# Nanobody replacements against a bacterial DNA polymerase beta domain-containing protein

Target, a region of a bacterial DNA polymerase beta domain-containing protein: MKTFNEIKKRLSEQKPILLKKYKVNRLGIFGSYVRGDQHQSSDLDVLIDYEDAPSLITLIELEYYLSEIVGVKVDLVTNKGIKPQLKDSIIKEVVYV

Starting nanobody (both chains numbered sequentially): QVQLQESGGGLVAAGGSLRLSCAASGNTSSINRVGWYRQAPGKERELVASIFSSGLINYADSVKGRFTISRDNAKNTVYLAMASLKPEDTAVYYCAARVFVLYGNTISGATAITYWGQGTQVTVSS

The two are predicted to dock like this:
């Protein structure tokens, strides 16, 4: 299973493509992988930010693509899609790559 | 509904090249991703390369630099150009098309249907 540092490296390598093709200007990890309590079946929680909202189909493609790149199932969350009640806790925890 | 037909397999000497084709028919405009997979005898089917409708491409580490996936949208065909072939590349190669199905307005409300071709044999002799 890939370590947190390996996952960060693989995601960071994708930043130029994500900006160019998806207008994603920030990419972060949160949840169990950041806290260190992940296990083999844990999804990787990924937060993205963008200036112009991609279509829903585009976001789903991105989720599948990132899952293939990092080798674990990615749960993609958009900054604008976070419920207001959860936003502070996610933002305090997120590690931007 | 999507149907896939692979072609281009065969016997080739080590160091040689082949180009596989995956022709799609049916509701091809709904396809979001095409992947090439391979399965050697006694092994699990593994992803070799994928191409998304957006143009994003992924390769398995074992084939990077040797294999190239590409797409011709006019022919509804995805290609896998294989170079510098090794005996360990011997397998049945399958293409798979993935169609995303939305049940709601969120990423979590989506699933994927996968359509498979019948496979084409690639044998690399030493």

All structures here were computer models, and the binding effects were predicted from them rather than measured.

## CDR2 and CDR3 against the target's helices

For the binder carrying F52Y and I107P, predicted association was about on par with the starting sequence, which remained the parent sequence. Tyr52 kept phenylalanine's packing against target Glu61, Tyr64, Tyr65 and Glu68, and added hydrogen bonds to Glu68 and the Tyr65 backbone. Pro107 traded target Leu59 and Leu76 for target Leu56, so a gain and a loss may have cancelled.

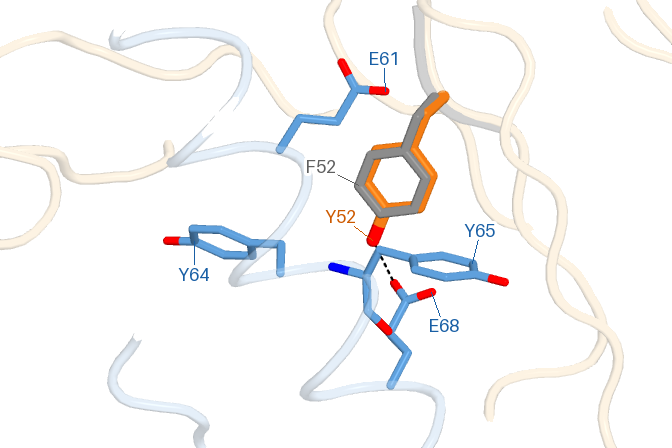
F52Y beside target Glu61, Tyr64, Tyr65 and Glu68, with the old side chain gray, the new one orange and target residues blue. Here and below, any dashes link polar atoms that lie close in one sampled model; only those that persist from model to model count as bonds in the text.

S29D with I107F was predicted to be roughly neutral, and neither was kept. CDR1 position 29 made no steady contact with either side chain. Phe107 added target Ile60 and Glu63 to isoleucine's partners, Leu59 and Leu76, with no evident payoff.

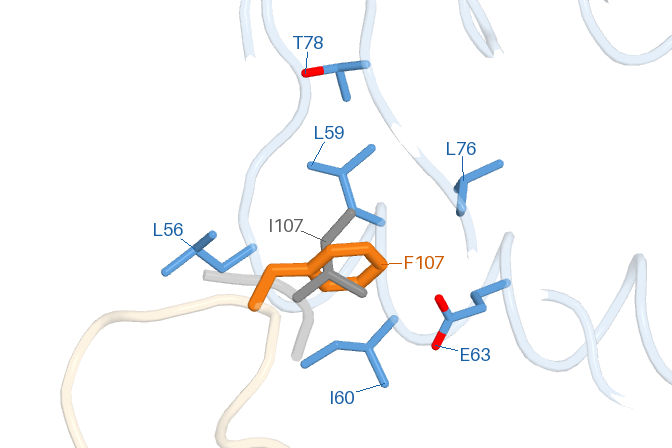
I107F with target Leu59, Ile60, Glu63 and Leu76.

F52Y with L56F came out as affinity-enhancing in the model and became the parent sequence. Binder Leu56 had lain against target Ile17, Lys21, Tyr22 and Tyr65. Phe56 kept both tyrosines and exchanged the others for Glu61 and Leu62, plausibly a snugger site for a flat ring. Tyr52 again hydrogen-bonded to target Glu68, and binder Ser54 gained a bond to target Thr58. Neither replacement was tested alone.

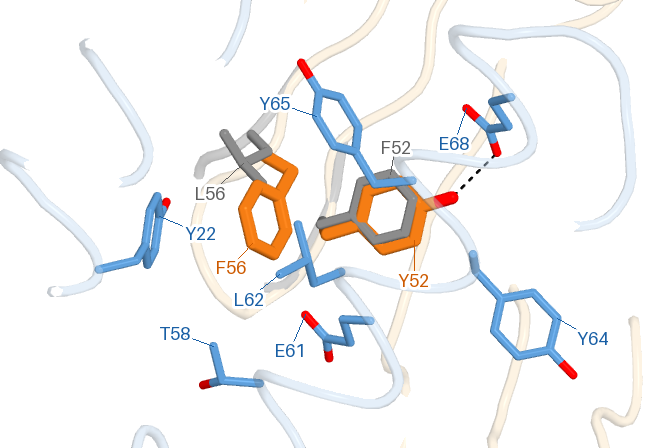
L56F and F52Y among target Tyr22, Glu61, Leu62, Tyr64, Tyr65 and Glu68.

In the Y52L, L102Q variant, predicted recognition was far poorer, and no reliable complex emerged. Leucine lacked the ring and hydroxyl of Tyr52, while glutamine put a polar group where Leu102 had touched target Ile57 and Ile60. Either could have been responsible.

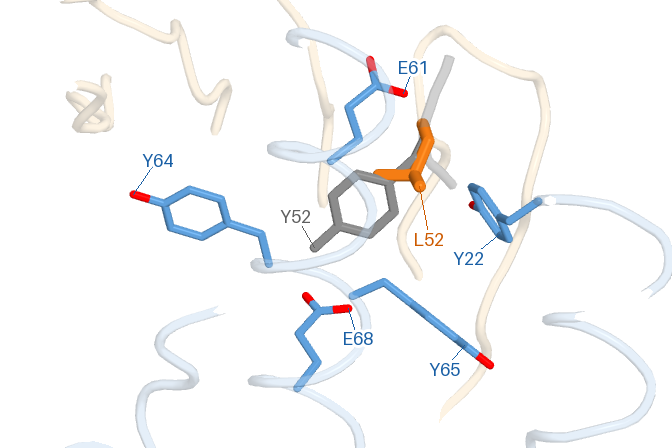
Y52L with target Glu61, Tyr64, Tyr65 and Glu68.

Modelling Y52F with S54D suggested much poorer binding, again without a trustworthy pose. Phe52 had been workable in the starting binder, so I suspect Asp54. Ser54 had hydrogen-bonded to target Thr58 and Glu61, and a carboxylate there would probably repel the glutamate.

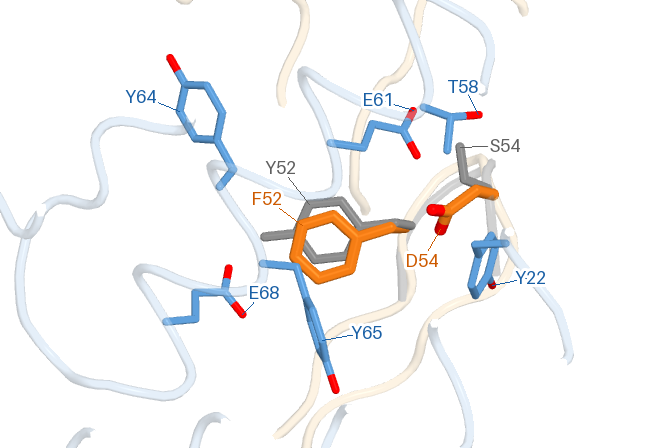
Y52F and S54D laid onto the parent's pose, near target Thr58, Glu61, Tyr65 and Glu68.

## Around target Tyr64 and Glu68

Here's what R98K and S108G did in CDR3: they raised predicted affinity, and both were carried forward. Arginine and lysine alike only grazed target Tyr64, and position 108 had no steady contact before or after. The contacts did not explain the gain.

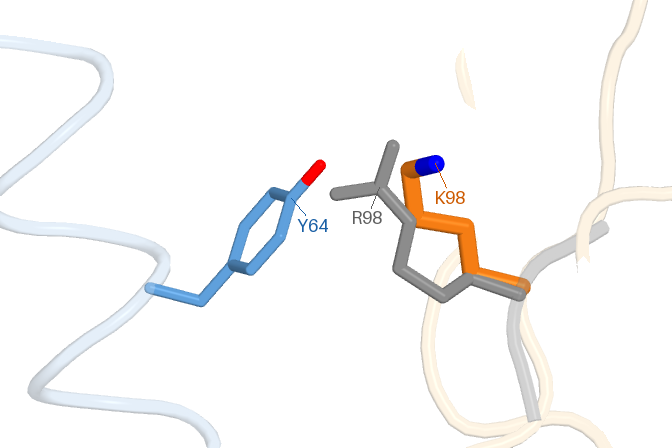
R98K beside target Tyr64.

With R33G and N58F, modelled association was favored over the parent sequence, and this variant took its place. Gly33 gave up a CDR1 salt bridge to target Glu68, and Phe58 gave up asparagine's hydrogen bond to the same residue. The ring instead packed against target Tyr65, Glu68 and Ile69, while binder Ala112 reached target Tyr64. Covering this partly greasy patch may have mattered more than those polar bonds.

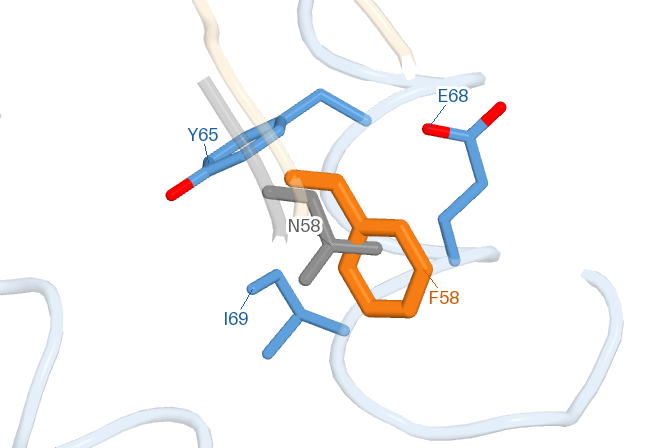
N58F with target Tyr65, Glu68 and Ile69.

## The CDR2 face

Applied together, the reversions F56L and F58N were predicted to be detrimental. Leu56 lost target Thr58, Glu61 and Leu62 while picking up Lys21, and Asn58 no longer touched target Glu68. Binder Ser54 also lost its bond to target Thr58. This supported the two rings as a pair without separating their contributions.

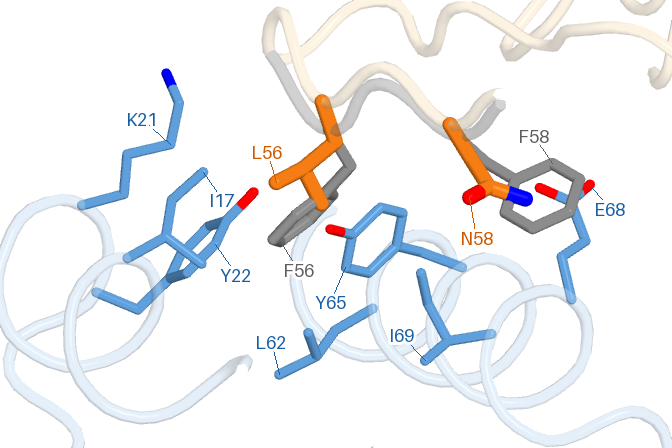
F56L and F58N near target Lys21, Tyr22, Leu62, Tyr65, Glu68 and Ile69.

The prediction for S53Y with G55M was affinity-reducing. Ser53 had hydrogen-bonded to target Glu61 through both backbone and side chain, whereas Tyr53 hardly reached it. Met55 merely brushed target Lys21 and Tyr22, so the added bulk apparently offered little in return.

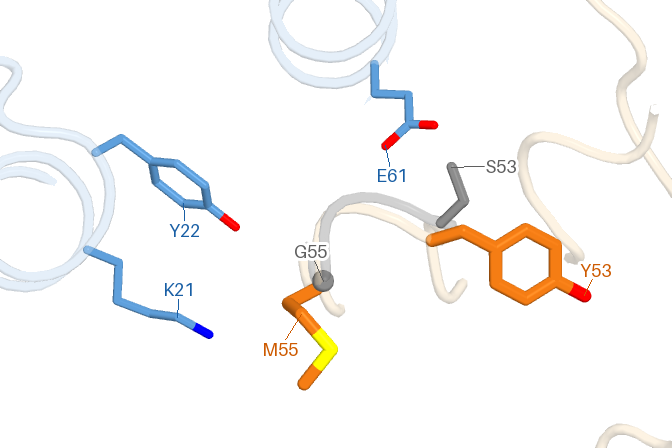
S53Y and G55M near target Lys21, Tyr22 and Glu61.

In the Y52W, F58R variant, computed recognition was far poorer. Trp52 kept tyrosine's packing partners but lacked its hydrogen bond to target Glu68. Arg58 still lay against target Tyr65, Glu68 and Ile69, but brought a positive charge close to target Arg10, a likely source of repulsion.

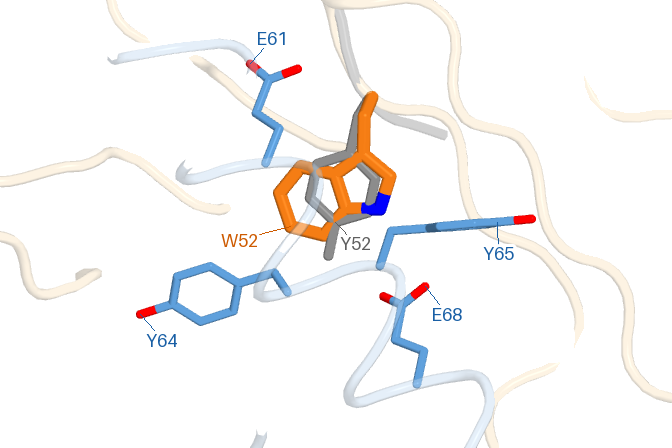
Y52W with target Glu61, Tyr64, Tyr65 and Glu68.

## CDR3 packing and CDR2 positions 52 and 54

The model suggested poorer binding for F100Y with A112F. Phe100 had spanned target Ile60, Glu61 and Tyr64, but Tyr100 retained only Ile60. Phe112 touched just target Tyr64, as alanine had. Binder Lys98, Leu102 and Ile107 each lost a contact too, perhaps because the larger side chains displaced the loop.

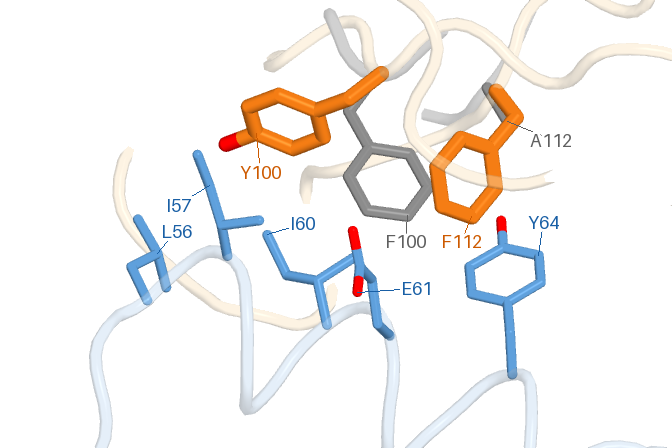
F100Y and A112F near target Ile60, Glu61 and Tyr64.

Y52W with S54Y sharply lowered predicted affinity. Trp52 did hydrogen-bond to target Glu68 this time, so losing that bond could not explain both tryptophan variants; its size may have been the problem. Tyr54 kept the backbone bonds to target Tyr22 and Glu61 and reached Ile57, but lost serine's side-chain bonds to Thr58 and Glu61.

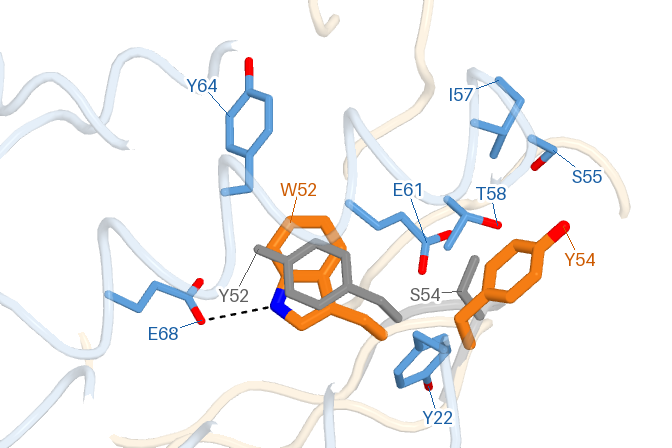
S54Y and Y52W among target Tyr22, Ile57, Thr58, Glu61, Tyr64 and Glu68.

For the binder carrying F100N and A110M, predicted association was strongly disfavored, with no dependable pose. Both original residues had rested on target Ile60. Small, polar asparagine probably could not replace the ring's coverage, and methionine may have crowded the space alanine had filled.

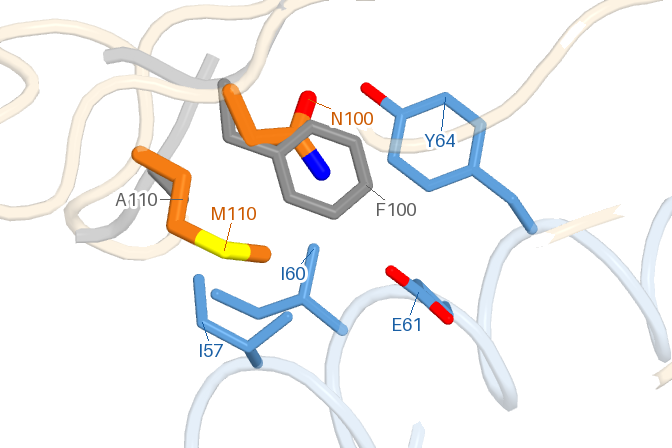
F100N and A110M laid onto the parent's pose, near target Ile60, Glu61 and Tyr64.

Y52N with I107K was predicted to be highly detrimental, and the model found no convincing arrangement. Asn52 removed the central ring. Lys107 introduced a charge where isoleucine had met target Leu59, Ile60, Glu63 and Leu76, a mostly hydrophobic patch likely to suit it poorly despite the glutamate.

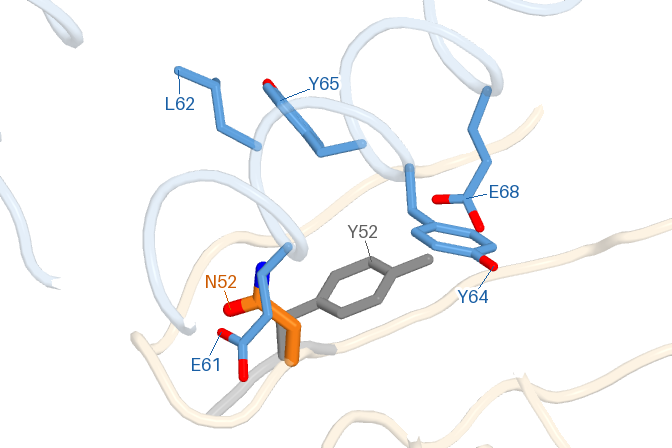
Y52N laid onto the parent's pose, near target Glu61, Tyr64, Tyr65 and Glu68.

Y52V with F100M was rated strongly affinity-reducing by the prediction, also without a credible complex. Both new side chains were hydrophobic, but they replaced two rings that had shared target Glu61 and Tyr64. Greasiness alone apparently could not substitute for their shape.

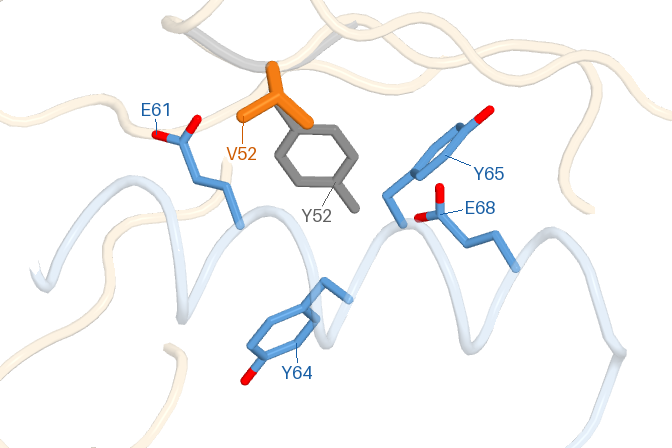
Y52V laid onto the parent's pose, near target Glu61, Tyr64, Tyr65 and Glu68.

## Around target Thr58 and Ile57

In the S54Y, N105M variant, modelled recognition was poorer. Tyr54 again packed against target Ile57, Thr58 and Glu61 at the cost of serine's side-chain hydrogen bonds. Position 105 only skimmed target Leu56 either way. The drop was smaller than when S54Y accompanied Y52W, consistent with an added penalty from tryptophan.

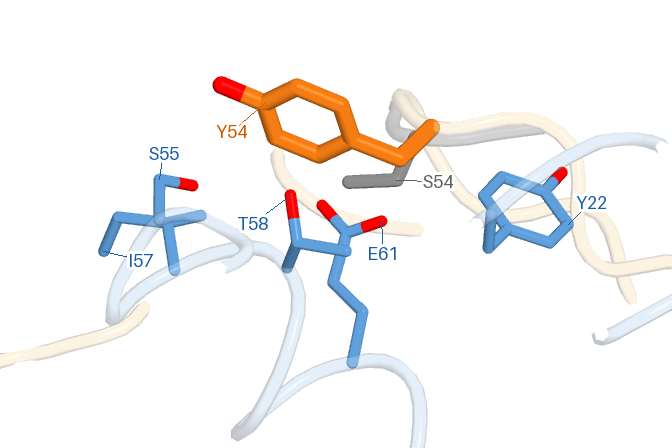
S54Y with target Tyr22, Ile57, Thr58 and Glu61.

Calculations on F56L with L102F suggested poorer binding. Phe102 extended leucine's contact with target Ile57 to target Leu56 and Ile60. However, binder Leu56 lost target Thr58 and Glu61, and binder Ser53 and Ser54 lost some hydrogen bonds, as in the earlier F56L variant. Phe56 may therefore have helped seat the neighboring serines.

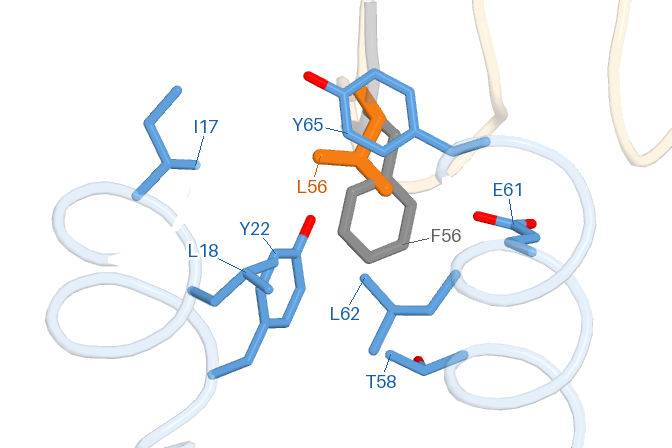
F56L with target Tyr22, Thr58, Glu61, Leu62 and Tyr65.

S54L with F58N lowered predicted affinity steeply. Leu54 kept the backbone bonds, but its side chain could only pack against target Thr58 and Glu61, where serine's had hydrogen-bonded. Asn58 again lost contact with target Glu68, so two parts of CDR2 were probably compromised at once.

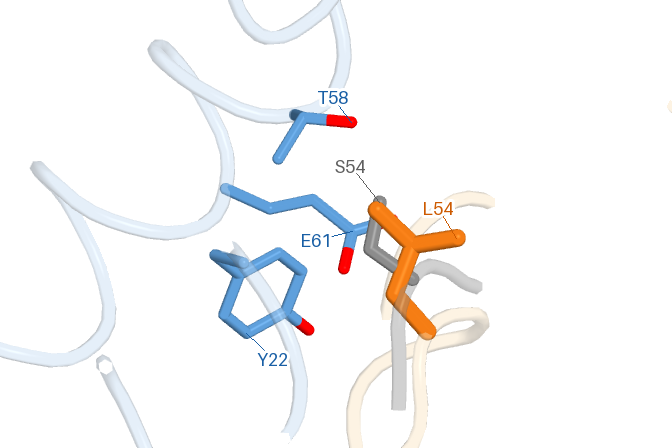
S54L with target Tyr22, Thr58 and Glu61.

## What the target wants from a binder

The best design carried R33G, F52Y, L56F, N58F, R98K and S108G. It was predicted to bind far better than the starting nanobody, with a confidently modelled interface.

Final sequence: QVQLQESGGGLVAAGGSLRLSCAASGNTSSINGVGWYRQAPGKERELVASIYSSGFIFYADSVKGRFTISRDNAKNTVYLAMASLKPEDTAVYYCAAKVFVLYGNTIGGATAITYWGQGTQVTVSS

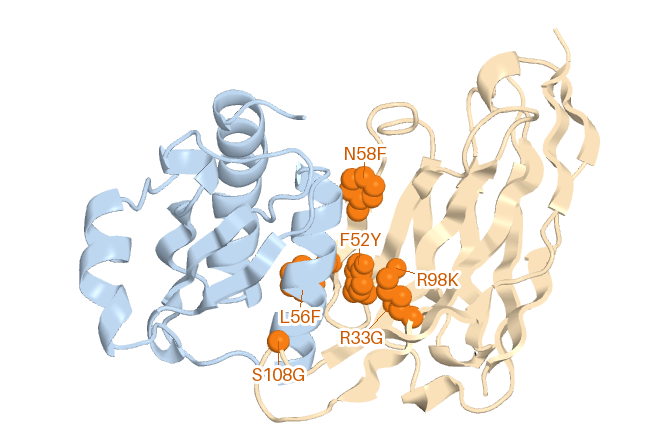
The final complex, with the target pale blue, the binder pale orange and side chains that differ from the start as orange spheres.

Since replacements came in pairs, single-position preferences remained inferences. The predictions favored three CDR2 rings around target Tyr65: Tyr52, which also hydrogen-bonded to target Glu68; Phe56, against target Tyr22 and Leu62; and Phe58, against target Ile69. Beside them, they favored small hydroxyl side chains at binder positions 53 and 54 to bond with target Glu61 and Thr58.

In CDR3, they favored Phe100 across target Ile60, Glu61 and Tyr64, hydrophobic residues at 102 and 107, and alanines at 110 and 112. In the framework, Asp61 retained its salt bridge to target Arg10, though it was never varied.

The predictions argued against tryptophan or non-aromatic residues at binder position 52, bulk at 53, bulk or negative charge at 54, positive charge at 58, and polar side chains on CDR3's hydrophobic face.